# Designing a minibinder for a methyltransferase FkbM domain-containing protein

The target is a methyltransferase FkbM domain-containing protein from Hyphomicrobiales.

Target sequence: MRLPIGLLRSLIIYYCQPWRRIALKRLYAEFLEDDALVFDIGAHVGNHTRTFLALGCRVVALEPQPDFADFLEKTLRGPRVFLVREAAGARVGQTELRISSRHPTVSTISESWIDAVKWSPGFRHVRWDEVVSVPMTTLDALISVHGCPKFCKIDVEGAEADILNGLSHPIDILSFEYIPAAIEVAEACLERIRQLGSYRFNRIVGEQQRFKHAEWLEADAMLRILRGMDESERSGNLYARLNR

Starting binder sequence: REDILKFFNEQADDDGDEEVFKIIAKSFMENSHKNHGSGEVDELRRLLERALKEFRRRRRRRR

Predicted structure:
């Protein structure tokens, strides 16, 4: 099987650094246990899905990008993983996926996200040169089929707020990426999550794989941090945990 | 090249990582043959060499 060179690049970056896998497993073990249900929204090359499976979790993995989805179908097998070749969004239907053939991990359904990031230092060499129509589902629809997950990881390059608009149930733990060049996406996600339930927030900066804040923050405190970022700051992942 | 294969064999996980590493190795070899000397193949080789260097560094520290 011959892979597109962009997919091969992604595989080398994510799989040929085994210390990252160990650190990731350590992080997720803090809140995931055997048999927990996880939604991996934007599974990409499956490195996070494999980590969840190694922890004994059951995983529903969404990946609409054809090259990644073909790879995942070939390499992710077993009774604890269910691959869905659909995008997630605010409604069930069809949508257009903008693909970068050379940098497929930044493929997105969000043109406004592309406009926000395309001139940023990390994205100047990225070209979105292909478009494909893909089916779209919602988190509510996934929950109706698979049950409510303990953890939902959302990493879909700009569509995170739309995905949360398709969710009407609080999920115990949510995560989504923040990118300073498109920080309004993370702000919208946080606002939507606070409407779903009483949450506390933390973040992981870059590839550090440890929570930045000693105590989890209220929504307003996290929003102040996000609003204070400039485009030169590192991206990361926000985590929201439902108050018990 | 042989270092890459040894690396992949040592990183094989029980369930799925072995197949992924086989796919990476095969695809890299095929792209190297067809695109010999291209900047894209050189970039991939550089990424792999950096990963191998860091892997060897971390393995020495674990012992």
């Amino acid at each position: 099987m011959r892979l597109p060179i962009g997919l091969l690049r992604s595989l080398i970056i994510y799989y040929c650094q085994p210390w990252r896998r160990i650190a990731l497993k350590r992080l997720y073990a803090e809140f995931l246990e055997d048999d927990a249900l996880v939604f991996d929204i934007g599974a990409h090359v499956g490195n996070h899905t494999r980590t969840f499976l190694a922890l004994g979790c059951r995983v529903v993995a969404l990946e609409p990008q054809p090259d990644f989805a073909d790879f995942l179908e070939k390499t992710l097998r077993g009774p604890r993983v269910f691959l869905v070749r659909e995008a997630a969004g605010a409604r069930v239907g069809q949508t257009e996926l903008r693909i970068s053939s050379r940098h497929p991990t930044v493929s997105t359904i969000s043109e406004s996200w592309i406009d926000a990031v395309k001139w940023s230092p990390g994205f100047r060499h990225v070209r979105w040169d292909e478009v494909v129509s893909v089916p779209m589902t919602t988190l509510d629809a996934l929950i109706s089929v698979h049950g409510c997950p303990k953890f939902c990881k959302i990493d879909v390059e700009g569509a995170e707020a739309d995905i949360l608009n398709g969710l009407s149930h609080p999920i115990d733990i949510l995560s989504f990426e923040y990118i300073p060049a498109a920080i309004e996406v993370a702000e919208a996600c946080l606002e939507r999550i606070r409407q779903l339930g009483s949450y506390r927030f933390n973040r992981i900066v870059g590839e550090q794989q440890r929570f930045k804040h000693a105590e989890w923050l209220e929504a307003d405190a996290m929003l102040r941090i996000l609003r204070g970022m400039d485009e030169s700051e590192r991206s990361g992942n926000l985590y929201a945990r439902l108050n018990r | 090249r042989e270092d890459i294969l040894k690396f992949f064999n040592e990183q094989a996980d029980d369930d799925g990582d072995e197949e992924v590493f086989k796919i990476i190795a095969k695809s890299f070899m095929e792209n190297s043959h067809k695109n010999h000397g291209s900047g894209e193949v050189d970039e991939l080789r550089r990424l792999l060499e950096r990963a191998l260097k860091e892997f060897r560094r971390r393995r020495r520290r674990r012992r």

All structures and binding outcomes here are computed predictions, with no experimental measurement behind them.

## The target's N-terminal stretch

Binder M29, in helix 2, has no consistent target contact, while N31 grazes target R2, L3 and L8. Could M29K + N31E give the binder a tighter hold on the target?

Yes, a tighter hold is predicted, and this mutant becomes the parent sequence for further swaps. K29 still has no consistent partner, but E31 forms a salt bridge with target R2. That charge pairing is a plausible cause, though neither swap is tested alone.

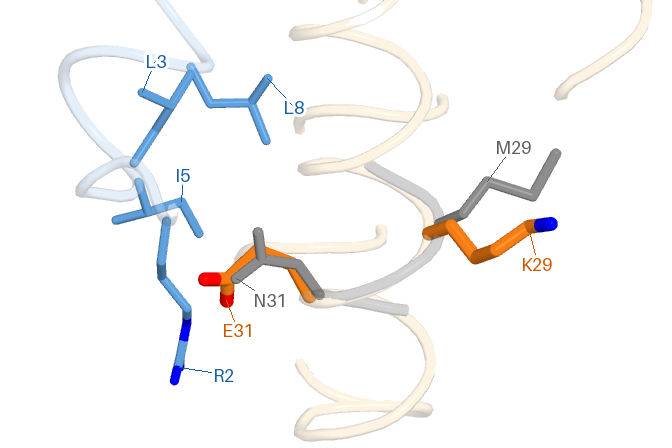
N31E + M29K with target R2, L3, I5 and L8, showing old side chains in gray, new ones in orange and target residues in blue. Here and below, any dashes link polar atoms that lie close in one sampled model; a bond that most other predictions lack is treated as absent in the text.

In binder helix 3, L44 nestles among target I5, L8, R9 and I12, and E54 rests against target W19. How would you rate L44A + E54D for binding?

Very harmful, the prediction says, so the parent sequence stays. The mutant cannot be placed reliably on the target, leaving its contacts unknown. Both side chains get shorter, and alanine probably leaves a gap where leucine covers a largely nonpolar patch.

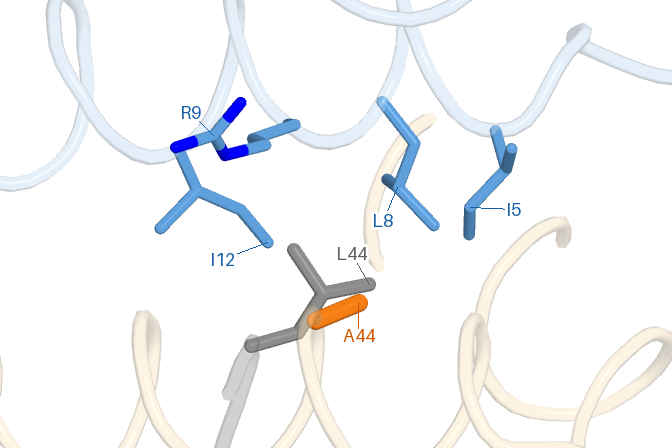
L44A with target I5, L8, R9 and I12.

Binder K34, in helix 2, holds its positive charge near the likewise positive target R2. Hypothetically, would K34E make this binder worse at binding or better?

Neither, as modelled, and the swap is not kept. E34 makes a salt bridge with target R2, with small contact shifts elsewhere. Since binder E31 already pairs with that arginine, a second acid may add little.

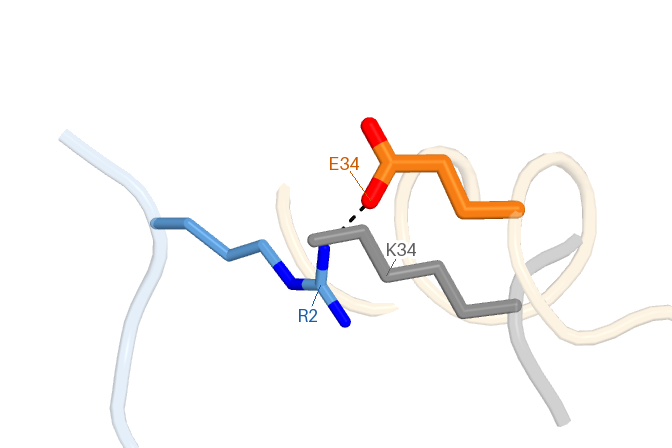
K34E with target R2.

Binder L44 covers target I5, L8, R9 and I12, while F55, further along helix 3, lies against target P18 and W19. Could L44A + F55L tighten the hold?

No, the computed hold is looser, and both swaps are dropped. Again no dependable bound arrangement emerges. Two setbacks sharing L44A suggest that the leucine's bulk matters, although each includes a second swap.

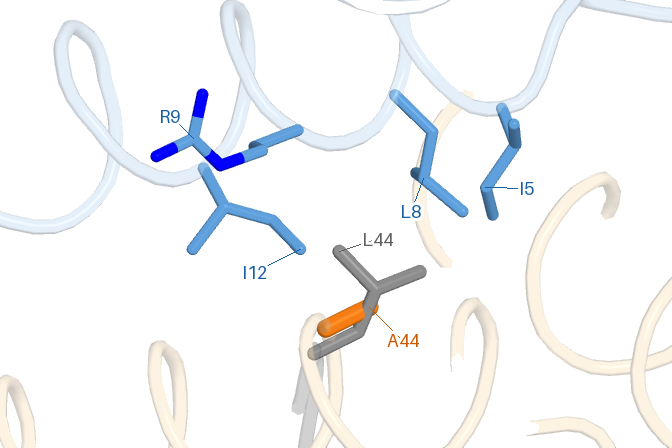
L44A amid target I5, L8, R9 and I12.

## Nonpolar surfaces and their margins

Binder D14, in helix 1, has no regular target partner, and L47, in helix 3, skims target R9, I12 and I13. How does D14W + L47E rate as a change to binding?

Harmful, by prediction, so the parent sequence stands. W14 reaches target P18 and E47 skims target I12 and I13, but binder E40 and A51 lose their packing with target R102 and C16, respectively. A charge beside two isoleucines may cost more than the tryptophan gains, though the two effects cannot be separated.

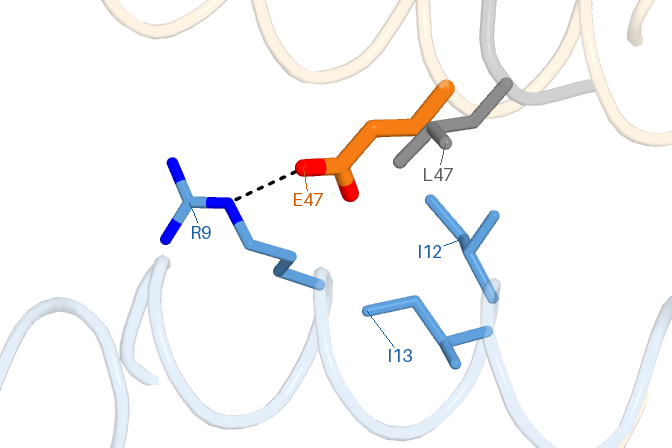
L47E with target R9, I12 and I13.

Binder F28, in helix 2, only brushes target L8. Would F28L make binding worse or better?

Worse, as computed, and phenylalanine stays. L28 brushes target L8 too, so the local contacts do not explain the result. The ring might help support the binder's own fold.

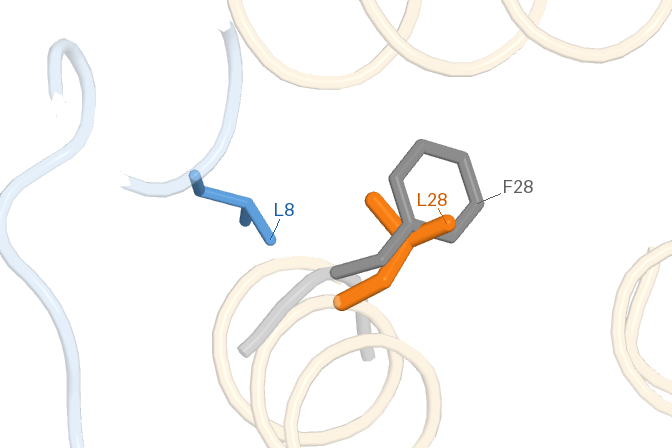
F28L with target L8.

Binder I23, in helix 2, sits against target M1, L3 and F71. Could I23L give a firmer grip?

No, the predicted grip stays similar, and I23 is retained. L23 keeps target M1 and F71 but loses L3. Elsewhere, gains and losses may cancel: binder D17, for example, picks up target Y15 while giving up its salt bridge with target R50.

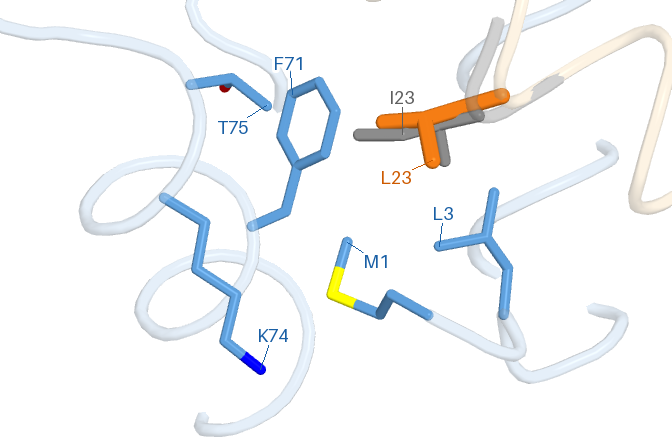
I23L with target M1, L3, F71, K74 and T75.

Binder L5, in helix 1, makes no lasting target contact, whereas F55, in helix 3, meets target P18 and W19. What rating would you give L5F + F55I?

Neutral is the expected effect on binding, and neither swap is adopted. F5 finds no lasting partner either, and I55 still meets target P18 and W19. This suggests that a nonpolar side chain can serve at position 55 without being aromatic.

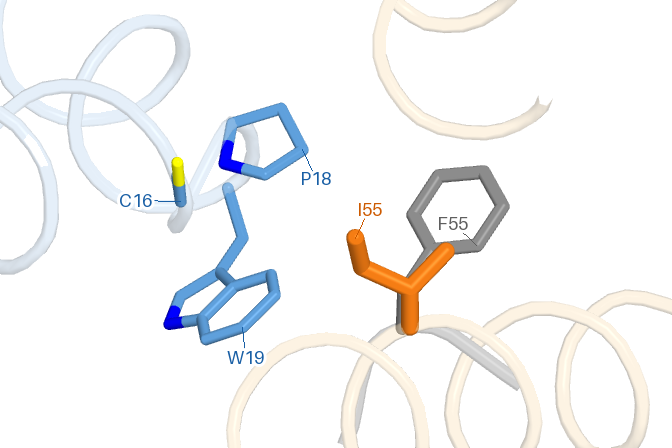
F55I with target C16, P18 and W19.

Binder A51, in helix 3, touches target C16. In principle, would A51S weaken binding or strengthen it?

Neither, according to the prediction, so the parent sequence is unchanged. S51 keeps target C16 and adds a hydrogen bond to target Q17. That bond may only repay the cost of taking the hydroxyl out of water.

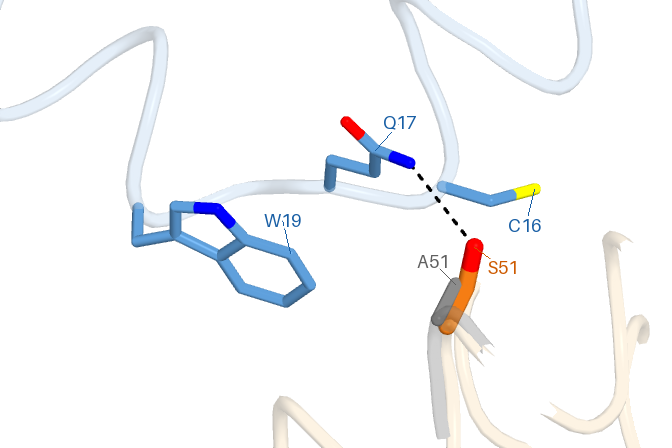
A51S with target C16, Q17 and W19.

Back in helix 2, binder I23 contacts the nonpolar trio of target M1, L3 and F71. Could I23Q make the binder hold on more tightly?

No, the modelled hold is looser, and the swap is discarded. Of the three, Q23 keeps only M1. Since leucine is tolerated here, the likely problem is a polar amide on a greasy surface.

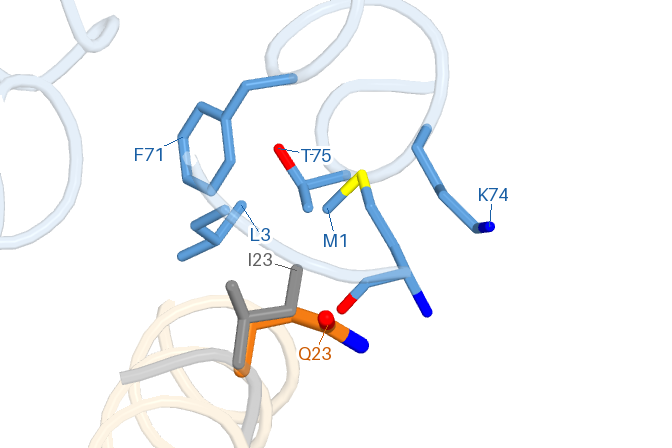
I23Q with target M1, L3, F71, K74 and T75.

## The surface around target Y15 and C16

In binder helix 2, V20 lies against target Y15, F71 and T75, and F21 against target Y15 and C16. How would you rate V20I + F21I?

Beneficial for predicted binding, and both swaps join the parent sequence. I20 keeps valine's partners and adds target R50, while I21 retains only target Y15. Binder D17 and I24 also gain contact with target Y15 and I12, respectively. A larger side chain beside a smaller one may seat the helix more snugly, but the credit belongs to the pair.

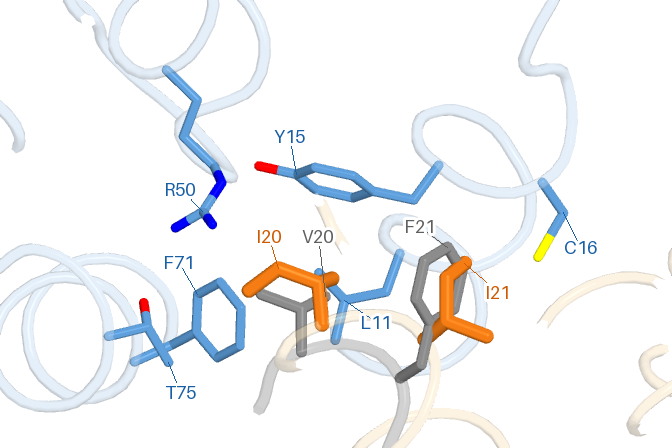
V20I + F21I with target L11, Y15, C16, R50, F71 and T75.

Binder Q11, in helix 1, now makes only glancing contact with target P18. Hypothetically, would Q11T leave binding worse or better?

Neither worse nor better, as computed, and the swap is left out. T11 settles more fully against target P18, but threonine may bury too little nonpolar surface to matter.

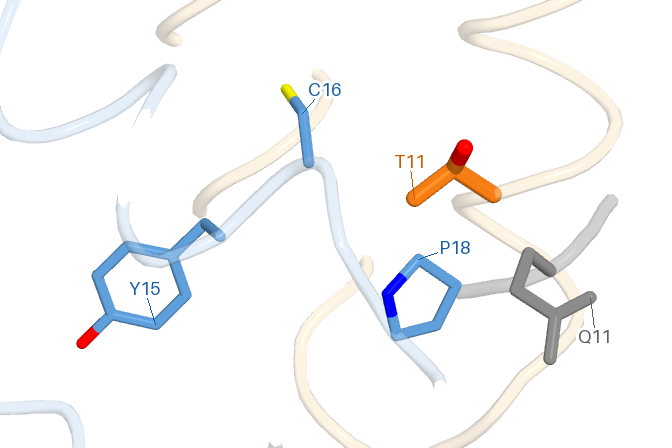
Q11T with target Y15, C16 and P18.

In binder helix 3, L47 now leans on target R9 and I13, and E54 on target W19. Could L47V + E54M produce a tighter hold?

No, a far looser hold is predicted, and the mutant is set aside. V47 contacts target I12 in place of R9 and I13, while M54 stays on target W19. These shifts hardly explain so large a drop. Valine's shorter reach and lower helix preference could contribute, as could losing the charge at 54.

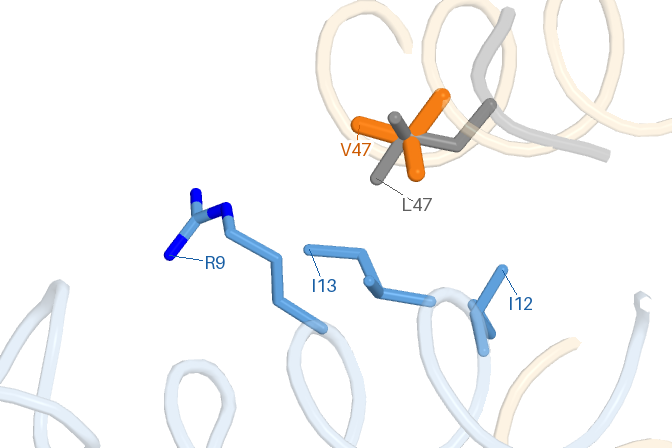
L47V with target R9, I12 and I13.

In the current parent sequence, A51 of helix 3 just grazes target C16 and W19. How does A51F rate as a modification?

Beneficial for modelled binding, and it is carried forward. F51 spreads across target I12, I13, C16 and Q17, and binder L48 gains contact with target C16 as binder F8 loses it. The ring probably fills a mostly nonpolar space that neither alanine nor serine can span.

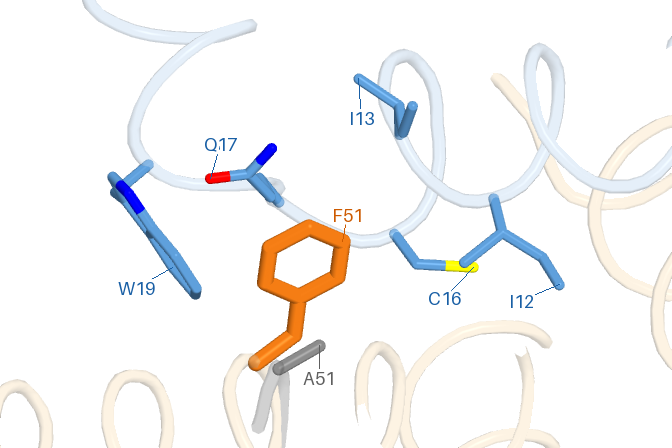
A51F with target I12, I13, C16, Q17 and W19.

With F51 in place, binder Q11 in helix 1 rests on target C16. Would Q11L make this binder worse at binding or better?

Better, the prediction says, and the swap is kept. Binder L11 contacts both C16 and P18 of the target. Leucine likely suits these nonpolar partners more than polar glutamine or the smaller threonine does.

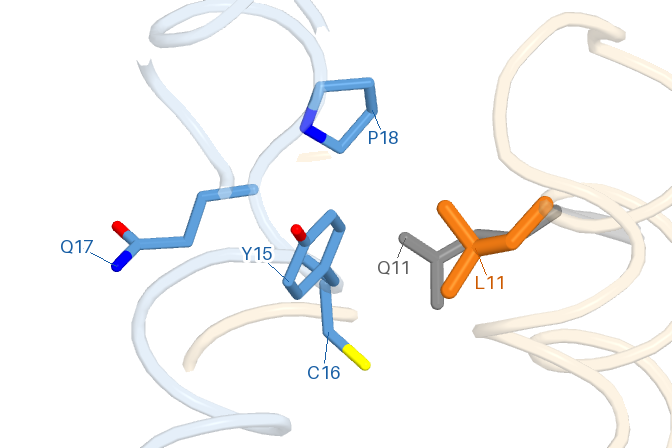
Q11L with target Y15, C16, Q17 and P18.

## The whole interface

The best design overall carries Q11L + V20I + F21I + M29K + N31E + A51F. It is predicted to bind far better than the starting binder, and its interface is modelled with confidence.

Final binder sequence: REDILKFFNELADDDGDEEIIKIIAKSFKEESHKNHGSGEVDELRRLLERFLKEFRRRRRRRR

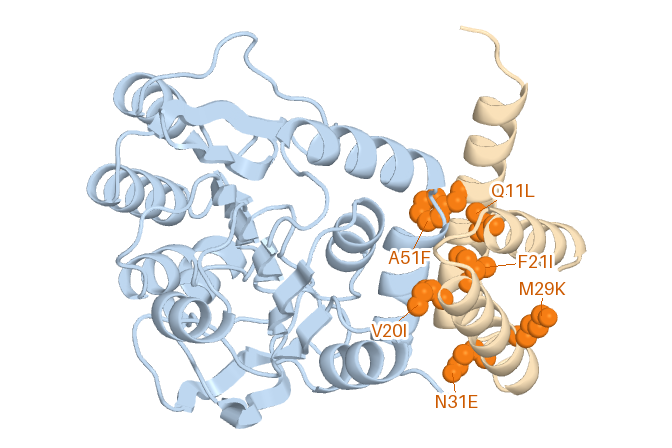
The final complex, with the target in pale blue, the binder in pale orange and side chains that differ from the start as orange spheres.

For this target, the predictions favor broad nonpolar coverage. The clearest single gains come from a large aromatic at binder position 51 and leucine at 11, both beside target C16. Isoleucines at 20 and 21 are favored as a pair over target Y15, and position 23 prefers isoleucine or leucine. Binder I24, L44, L47 and L48 surround target I12, while phenylalanine or isoleucine at 55 covers target P18 and W19.

Around this core, the models pair binder acids with target arginines: D17 with R21 and R50, E19 with R77, E40 with R102 and E43 with R9. Binder E31 ends up against target I5, without its earlier salt bridge. An extra salt bridge from 34 or hydrogen bond from 51 brings no clear predicted gain.

The predictions argue against glutamine at 23 and leucine at 28. On the less certain evidence of paired swaps, they also discourage shrinking L44, making L47 shorter or charged, and replacing E54.